Scientist: The target is TonB from Mariniradius, possibly just one domain: MKTKLIITALLTAAMFYAFPSTAHETAKSKETVQQQVDEMPVPPGGMEGWINYFKNNLKYPEAAKKNGVEGMVMLSFIVRKDGSVSDVQVLRGIGAGCDEEAVRLLTNSEKWTPGKKENKPVDVEMKLPVQFKL

The starting design is a 68-residue minibinder: METEEERRKRRERILIKENEKMEKIYDEIFKEIEELDISDEIKEKLIIKLYLRQMKYFMRFYAALKNQ

Where do they meet?

Colleague: Two binder helices lie against target strands carrying M72, M74, R92 and E125 through Q131, with the second also reaching the target helix bearing M47, I51 and K55. All the structures and binding outcomes here are computed from models, not measured. We compare each mutant with the reference, the best design so far, beginning with the starting sequence.

Scientist: Does F30E make this binder stickier?

Colleague: No, it's predicted to be far less sticky. F30, in helix 1, rests against target K133, and the mutant has no reliable docking position. Glutamate could pair with lysine, but apparently that can't replace a broad ring against the lysine's hydrocarbon stem.

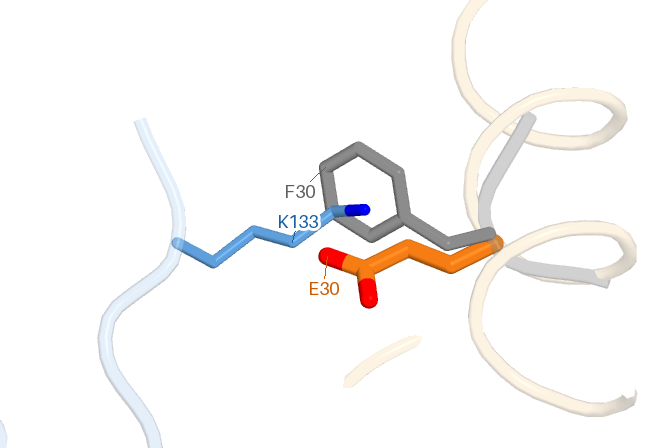
F30E beside target K133, with the old side chain gray, the new one orange and target residues blue. Only one of the repeated predictions is pictured each time, with dashes for its possible hydrogen bonds; the text goes by what most predictions agree on, which may be fewer bonds.

Scientist: I'm curious whether M59R+N67D holds the target more firmly than the reference does.

Colleague: Much less firmly, by prediction, with no convincing complex. In helix 2, M59 nestles against target M47 and M126, while N67 only grazes the target. Putting a charge among methionines looks costly, but the substitutions can't be separated.

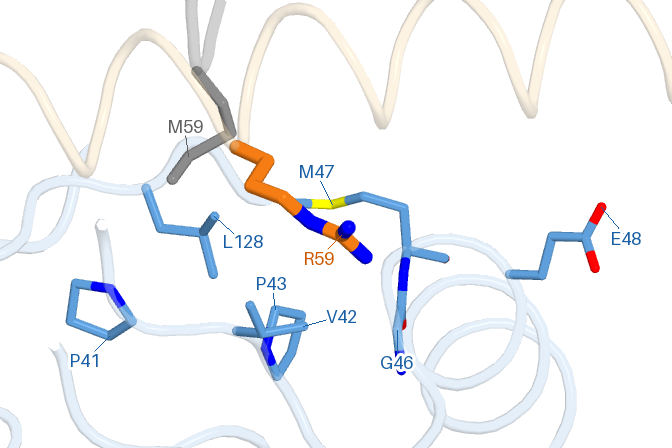
M59R near target M47, E48 and L128.

Scientist: Tighter or looser binding after L52F+Y62R?

Colleague: Far looser in the model, which can't place the binder with confidence. On helix 2, L52 contacts target M47 and I51. Y62 lies against target M40, M126 and K127 and hydrogen-bonds to the backbone of E125. Extra bulk at 52 or losing the ring at 62 could be responsible.

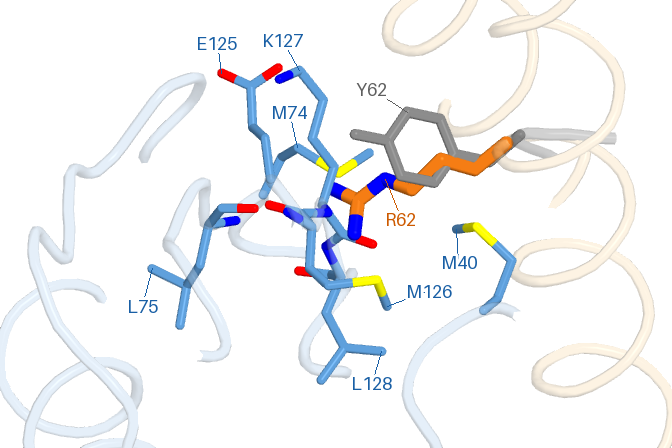
Y62R near target M40, E125, M126 and K127.

Scientist: Would L52K outcompete the reference?

Colleague: No, it's expected to lose badly. The lysine still touches target M47 but lets go of I51. The binder shifts, losing its M59 contact with target M47, its E12 packing on K127 and its K66 hydrogen bond to Q35. A long, charged side chain seems to fit poorly here, even with target E48 nearby.

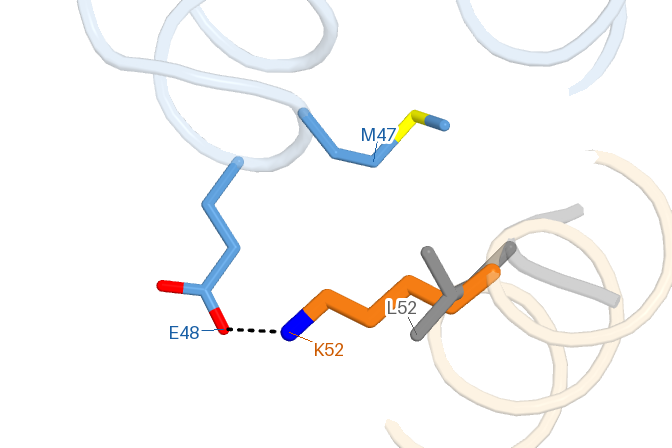
L52K beside target M47 and E48.

Scientist: Is E4Y a stronger binder?

Colleague: No, it's predicted to be weaker. E4, early in helix 1, only brushes the target. Tyrosine settles against target Q35, but the binder moves and its M55 loses target L128. That may trade useful hydrophobic packing for a peripheral contact.

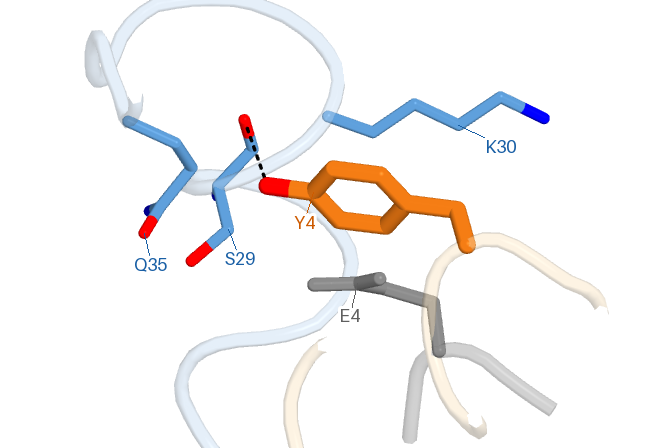
E4Y near target S29, K30 and Q35.

Scientist: Does D27S+F58L make it stickier?

Colleague: No, far less sticky by prediction, and its placement is uncertain. D27 in helix 1 forms a salt bridge with target K133, and F58 in helix 2 covers target M74, K127, L128 and P129. Serine lacks the charge and leucine offers less surface, so either could matter.

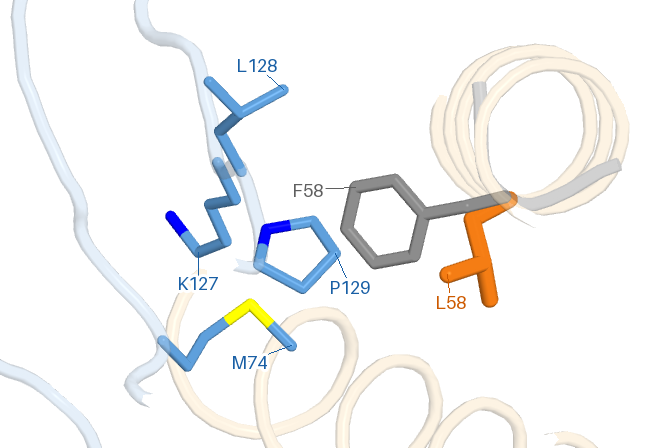
F58L beside target M74, K127, L128 and P129.

Scientist: What about R60W, does that hold the target more firmly?

Colleague: No, the modelled hold is much weaker, with no dependable binding position. R60 in helix 2 scarcely reaches target F19, so its contacts don't explain a loss this large.

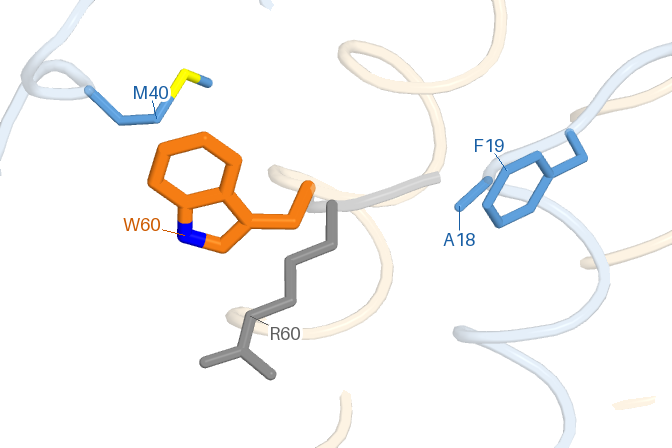
R60W near target A18, F19 and M40.

Scientist: Tighter or looser with R8K+E12L?

Colleague: Much looser, as computed, and no credible complex emerges. On helix 1, R8 pairs with target E125, and E12 pairs with target K127 while touching L91. Lysine keeps one charge with shorter reach, and leucine removes the other. Disturbing this complementary arrangement is a plausible cause.

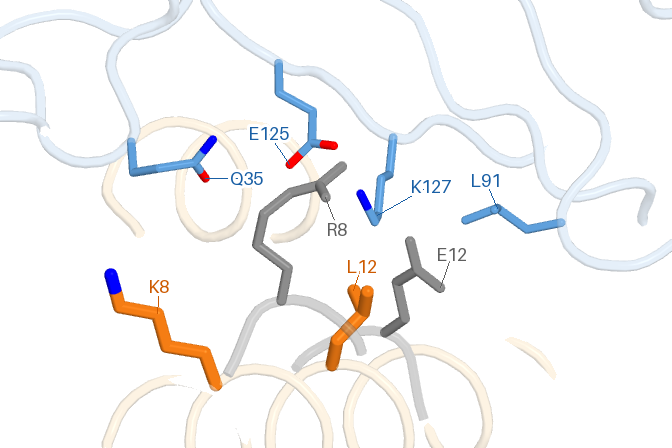
R8K+E12L near target L91, E125 and K127.

Scientist: Would F30I outcompete the reference?

Colleague: No, it's expected to lose. Isoleucine keeps no lasting contact where phenylalanine met target K133, and the binder shifts. Taken with F30E, this suggests the ring's shape and reach matter beyond simple hydrophobicity.

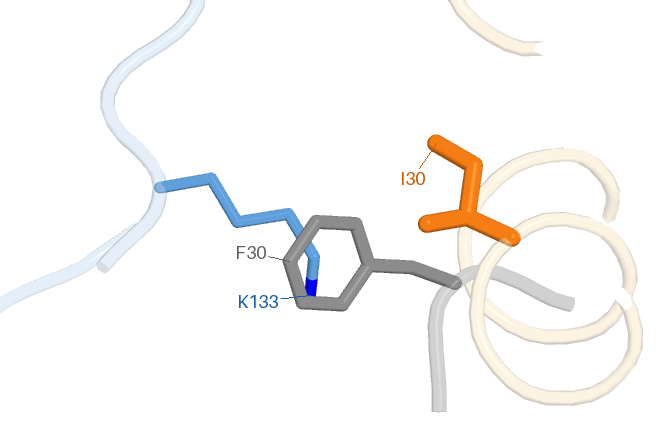
F30I near target K133.

Scientist: Is F58Y+A64Y a stronger binder?

Colleague: No, it's predicted to be far weaker, without a trustworthy docking position. Tyrosine adds a hydroxyl where F58 meets target M74 and P129, and considerable bulk where A64, also in helix 2, skims target F19 and S21. Either might disturb the fit.

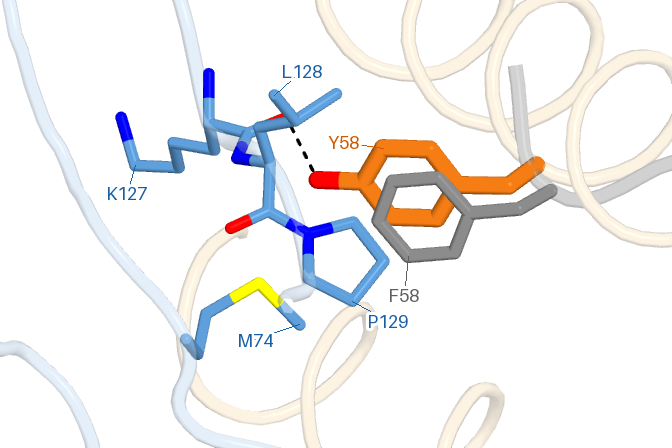
F58Y beside target M74, K127, L128 and P129.

Scientist: Does N19M+K66L make it stickier?

Colleague: Yes, it's predicted to be stickier, and it becomes the reference. N19 in helix 1 touches only target M74, whereas methionine reaches M72, M74, R92 and P129. In helix 2, K66L gives up hydrogen bonds to target Q35 and the E125 backbone, leaving a glancing contact with Q36. The binder shifts, and its E23 gains a salt bridge with target R92. A flexible, nonpolar side chain filling that patch at 19 is an appealing explanation, but neither substitution is tested alone.

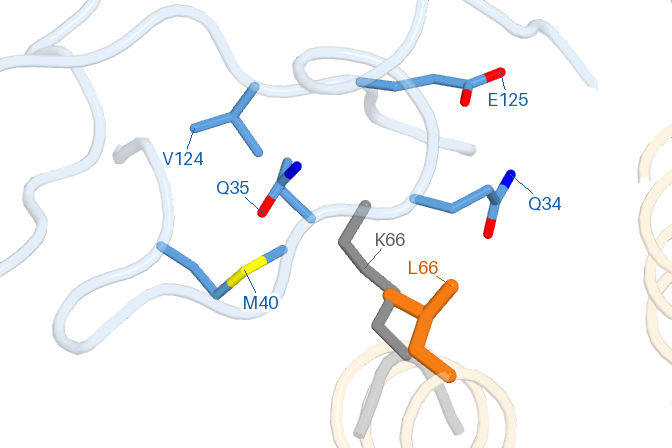
K66L near target Q35, M40 and E125.

Scientist: Does R8L+L66H hold on more firmly than this new reference?

Colleague: No, much less firmly in the prediction. Leucine at 8 loses the salt bridge to target E125, and histidine at 66 only grazes the target. As the binder moves, its Y26 meets target Q131, but its E12 stops pairing with target K127. Losing both charge pairs may be the problem, though histidine could contribute.

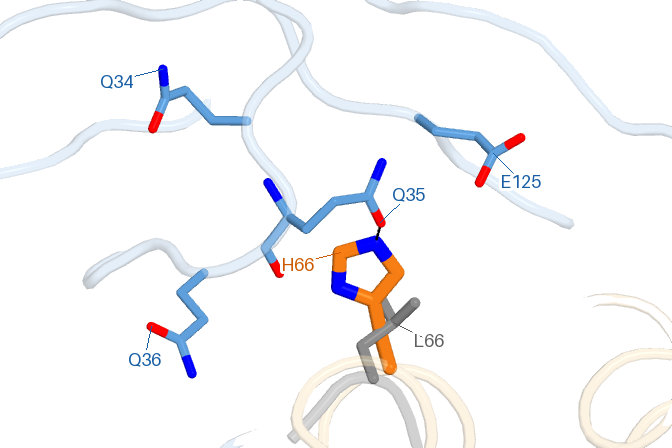
L66H near target Q34, Q35, Q36 and E125.

Scientist: Tighter or looser after E23D?

Colleague: Looser, in the model. E23 in helix 1 lies against target G71 and M72, hydrogen-bonds to the M72 backbone and pairs with R92. Aspartate bonds to target Q131 instead, and binder M19, F30 and Y62 each lose an interaction as the helices shift. The charge is unchanged, so glutamate's extra length probably matters.

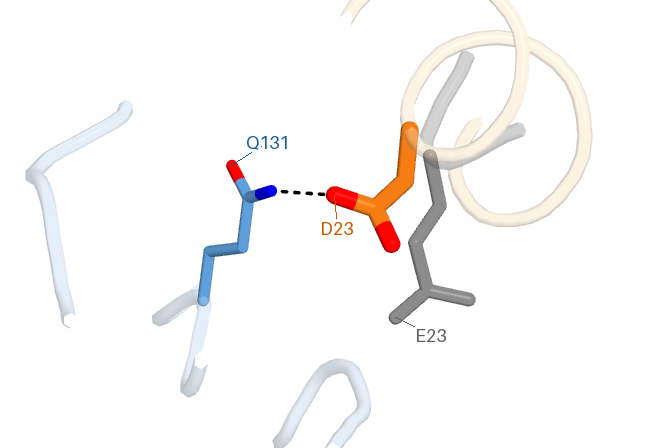
E23D beside target Q131.

Scientist: Would E20T outcompete the reference?

Colleague: No, it's expected to lose. E20 in helix 1 forms a salt bridge with target R92. Threonine, shorter and neutral, finds no steady partner, and the binder shifts. The acid seems useful in this arrangement.

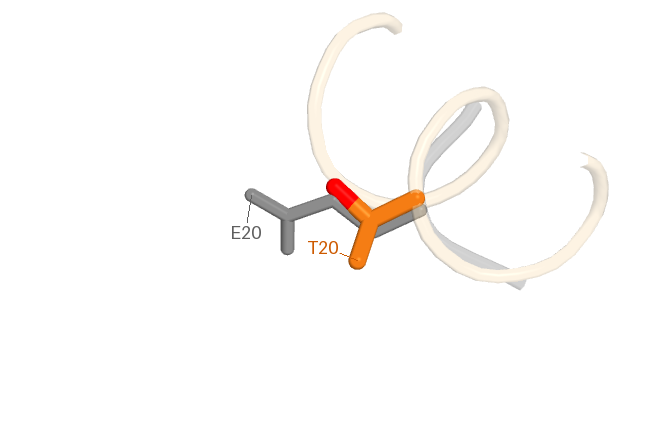
E20T, with no target residue close enough to be drawn.

Scientist: Is R11N+M19A a stronger binder?

Colleague: No, it's predicted to be much weaker. Position 11 in helix 1 has no lasting target contact either way. Alanine at 19 hardly reaches target M72 and M74, loses R92 and P129, and the binder docks differently. Emptying that patch is the likelier cause, although R11N could affect the helix itself.

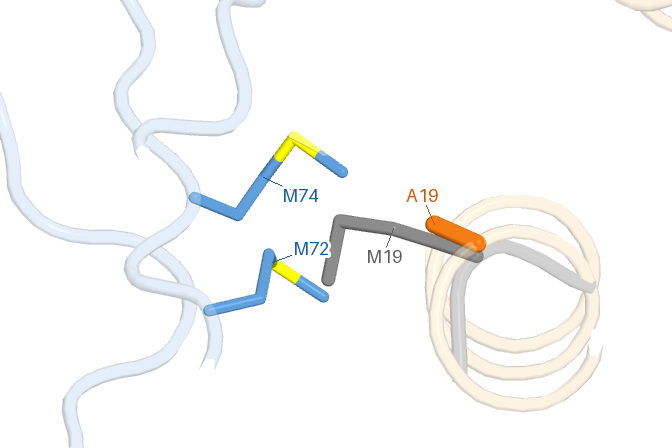
M19A near target M72 and M74.

Scientist: Does M19F+L66M make it stickier?

Colleague: No, far less sticky by prediction, with no reliable placement. A rigid ring may not fit where M19 lies among target M72, M74, R92 and P129. L66 makes only slight contact, but its substitution can't be ruled out.

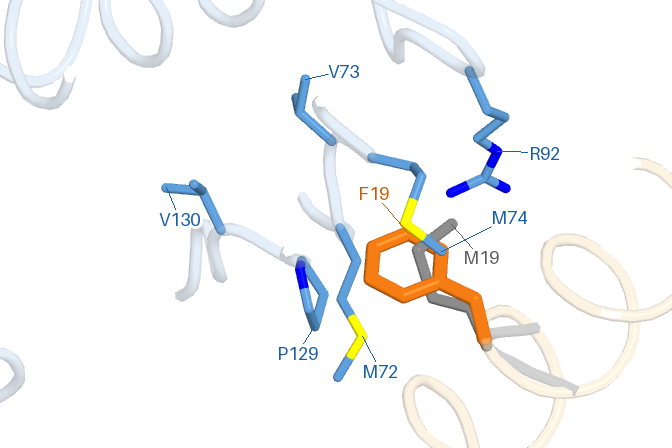
M19F near target M72, M74, R92 and P129.

Scientist: I'm curious whether L52T holds the target more firmly.

Colleague: Yes, more firmly as modelled, so it becomes the reference. Leucine here touches target M47, E48 and I51, and threonine keeps only E48. The binder shifts, bringing its Y26 against target Q131 and K133, while its Y51 hydrogen-bonds to the target's P129 backbone. Binder E20 loses its salt bridge with R92, so that pairing isn't indispensable. Given L52K, a compact, neutral side chain may let the helices settle better.

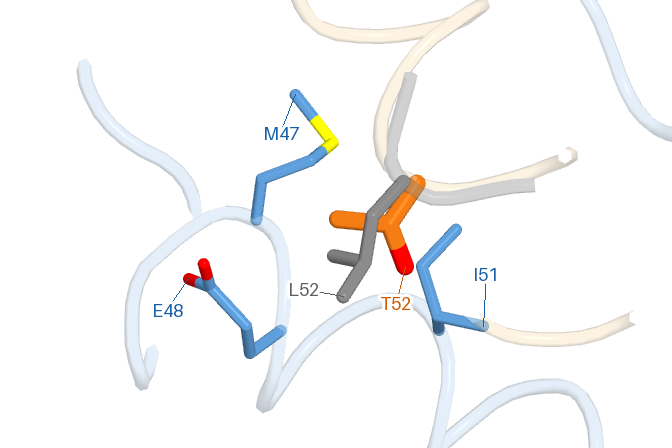
L52T beside target M47, E48 and I51.

Scientist: Tighter or looser after E4R?

Colleague: Neither, really. Predicted binding is about the same, so the reference stays. Neither side chain keeps a target contact, which may explain why reversing the charge matters little. Binder T52 picks up target I51 without evident benefit.

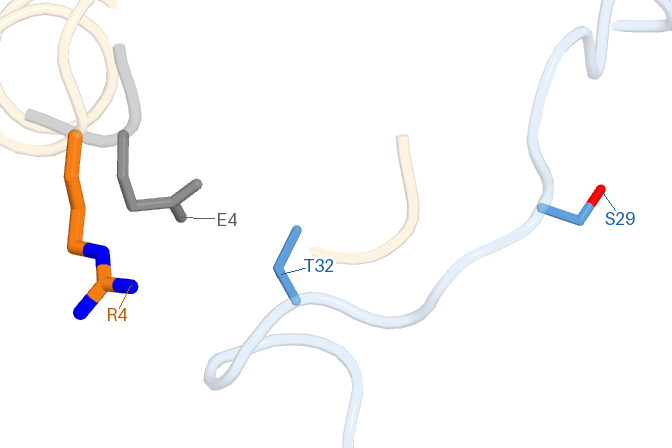
E4R near target S29 and T32.

Scientist: Which design comes out best overall?

Colleague: The one carrying N19M+L52T+K66L. It's predicted to bind far better than the start, with a confidently modelled interface: METEEERRKRRERILIKEMEKMEKIYDEIFKEIEELDISDEIKEKLIIKLYTRQMKYFMRFYAALLNQ

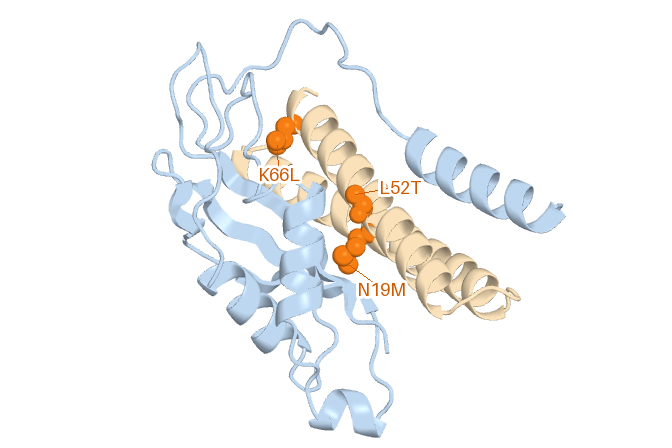
The whole final complex, with the target pale blue, the binder pale orange and side chains that differ from the start as orange spheres.

Scientist: So what does this target want from a binder?

Colleague: The predictions favor nonpolar packing on its strands, flanked by matched charges. Binder M19 covers target M72, M74 and P129, with M55, F58, M59 and Y62 extending the packing from helix 2. Substitutions at 19, 58, 59 and 62 all come in pairs, so their individual importance is inferred.

Single substitutions give firmer evidence for an aromatic ring at 30 beside target K133, a full-length glutamate at 23 reaching target M72 and R92, and a small, neutral threonine at 52. The models also favor keeping binder R8, E12 and D27 opposite target E125, K127 and K133, while the value of E20 seems to depend on how the binder sits.

Avoid lysine at 52, shortening the side chains at 23 and 30, and probably charges in the nonpolar patch. Be wary of large aromatics at the edges too, since tyrosine at 4 and tryptophan at 60 both weaken predicted binding at positions that hardly touch the target.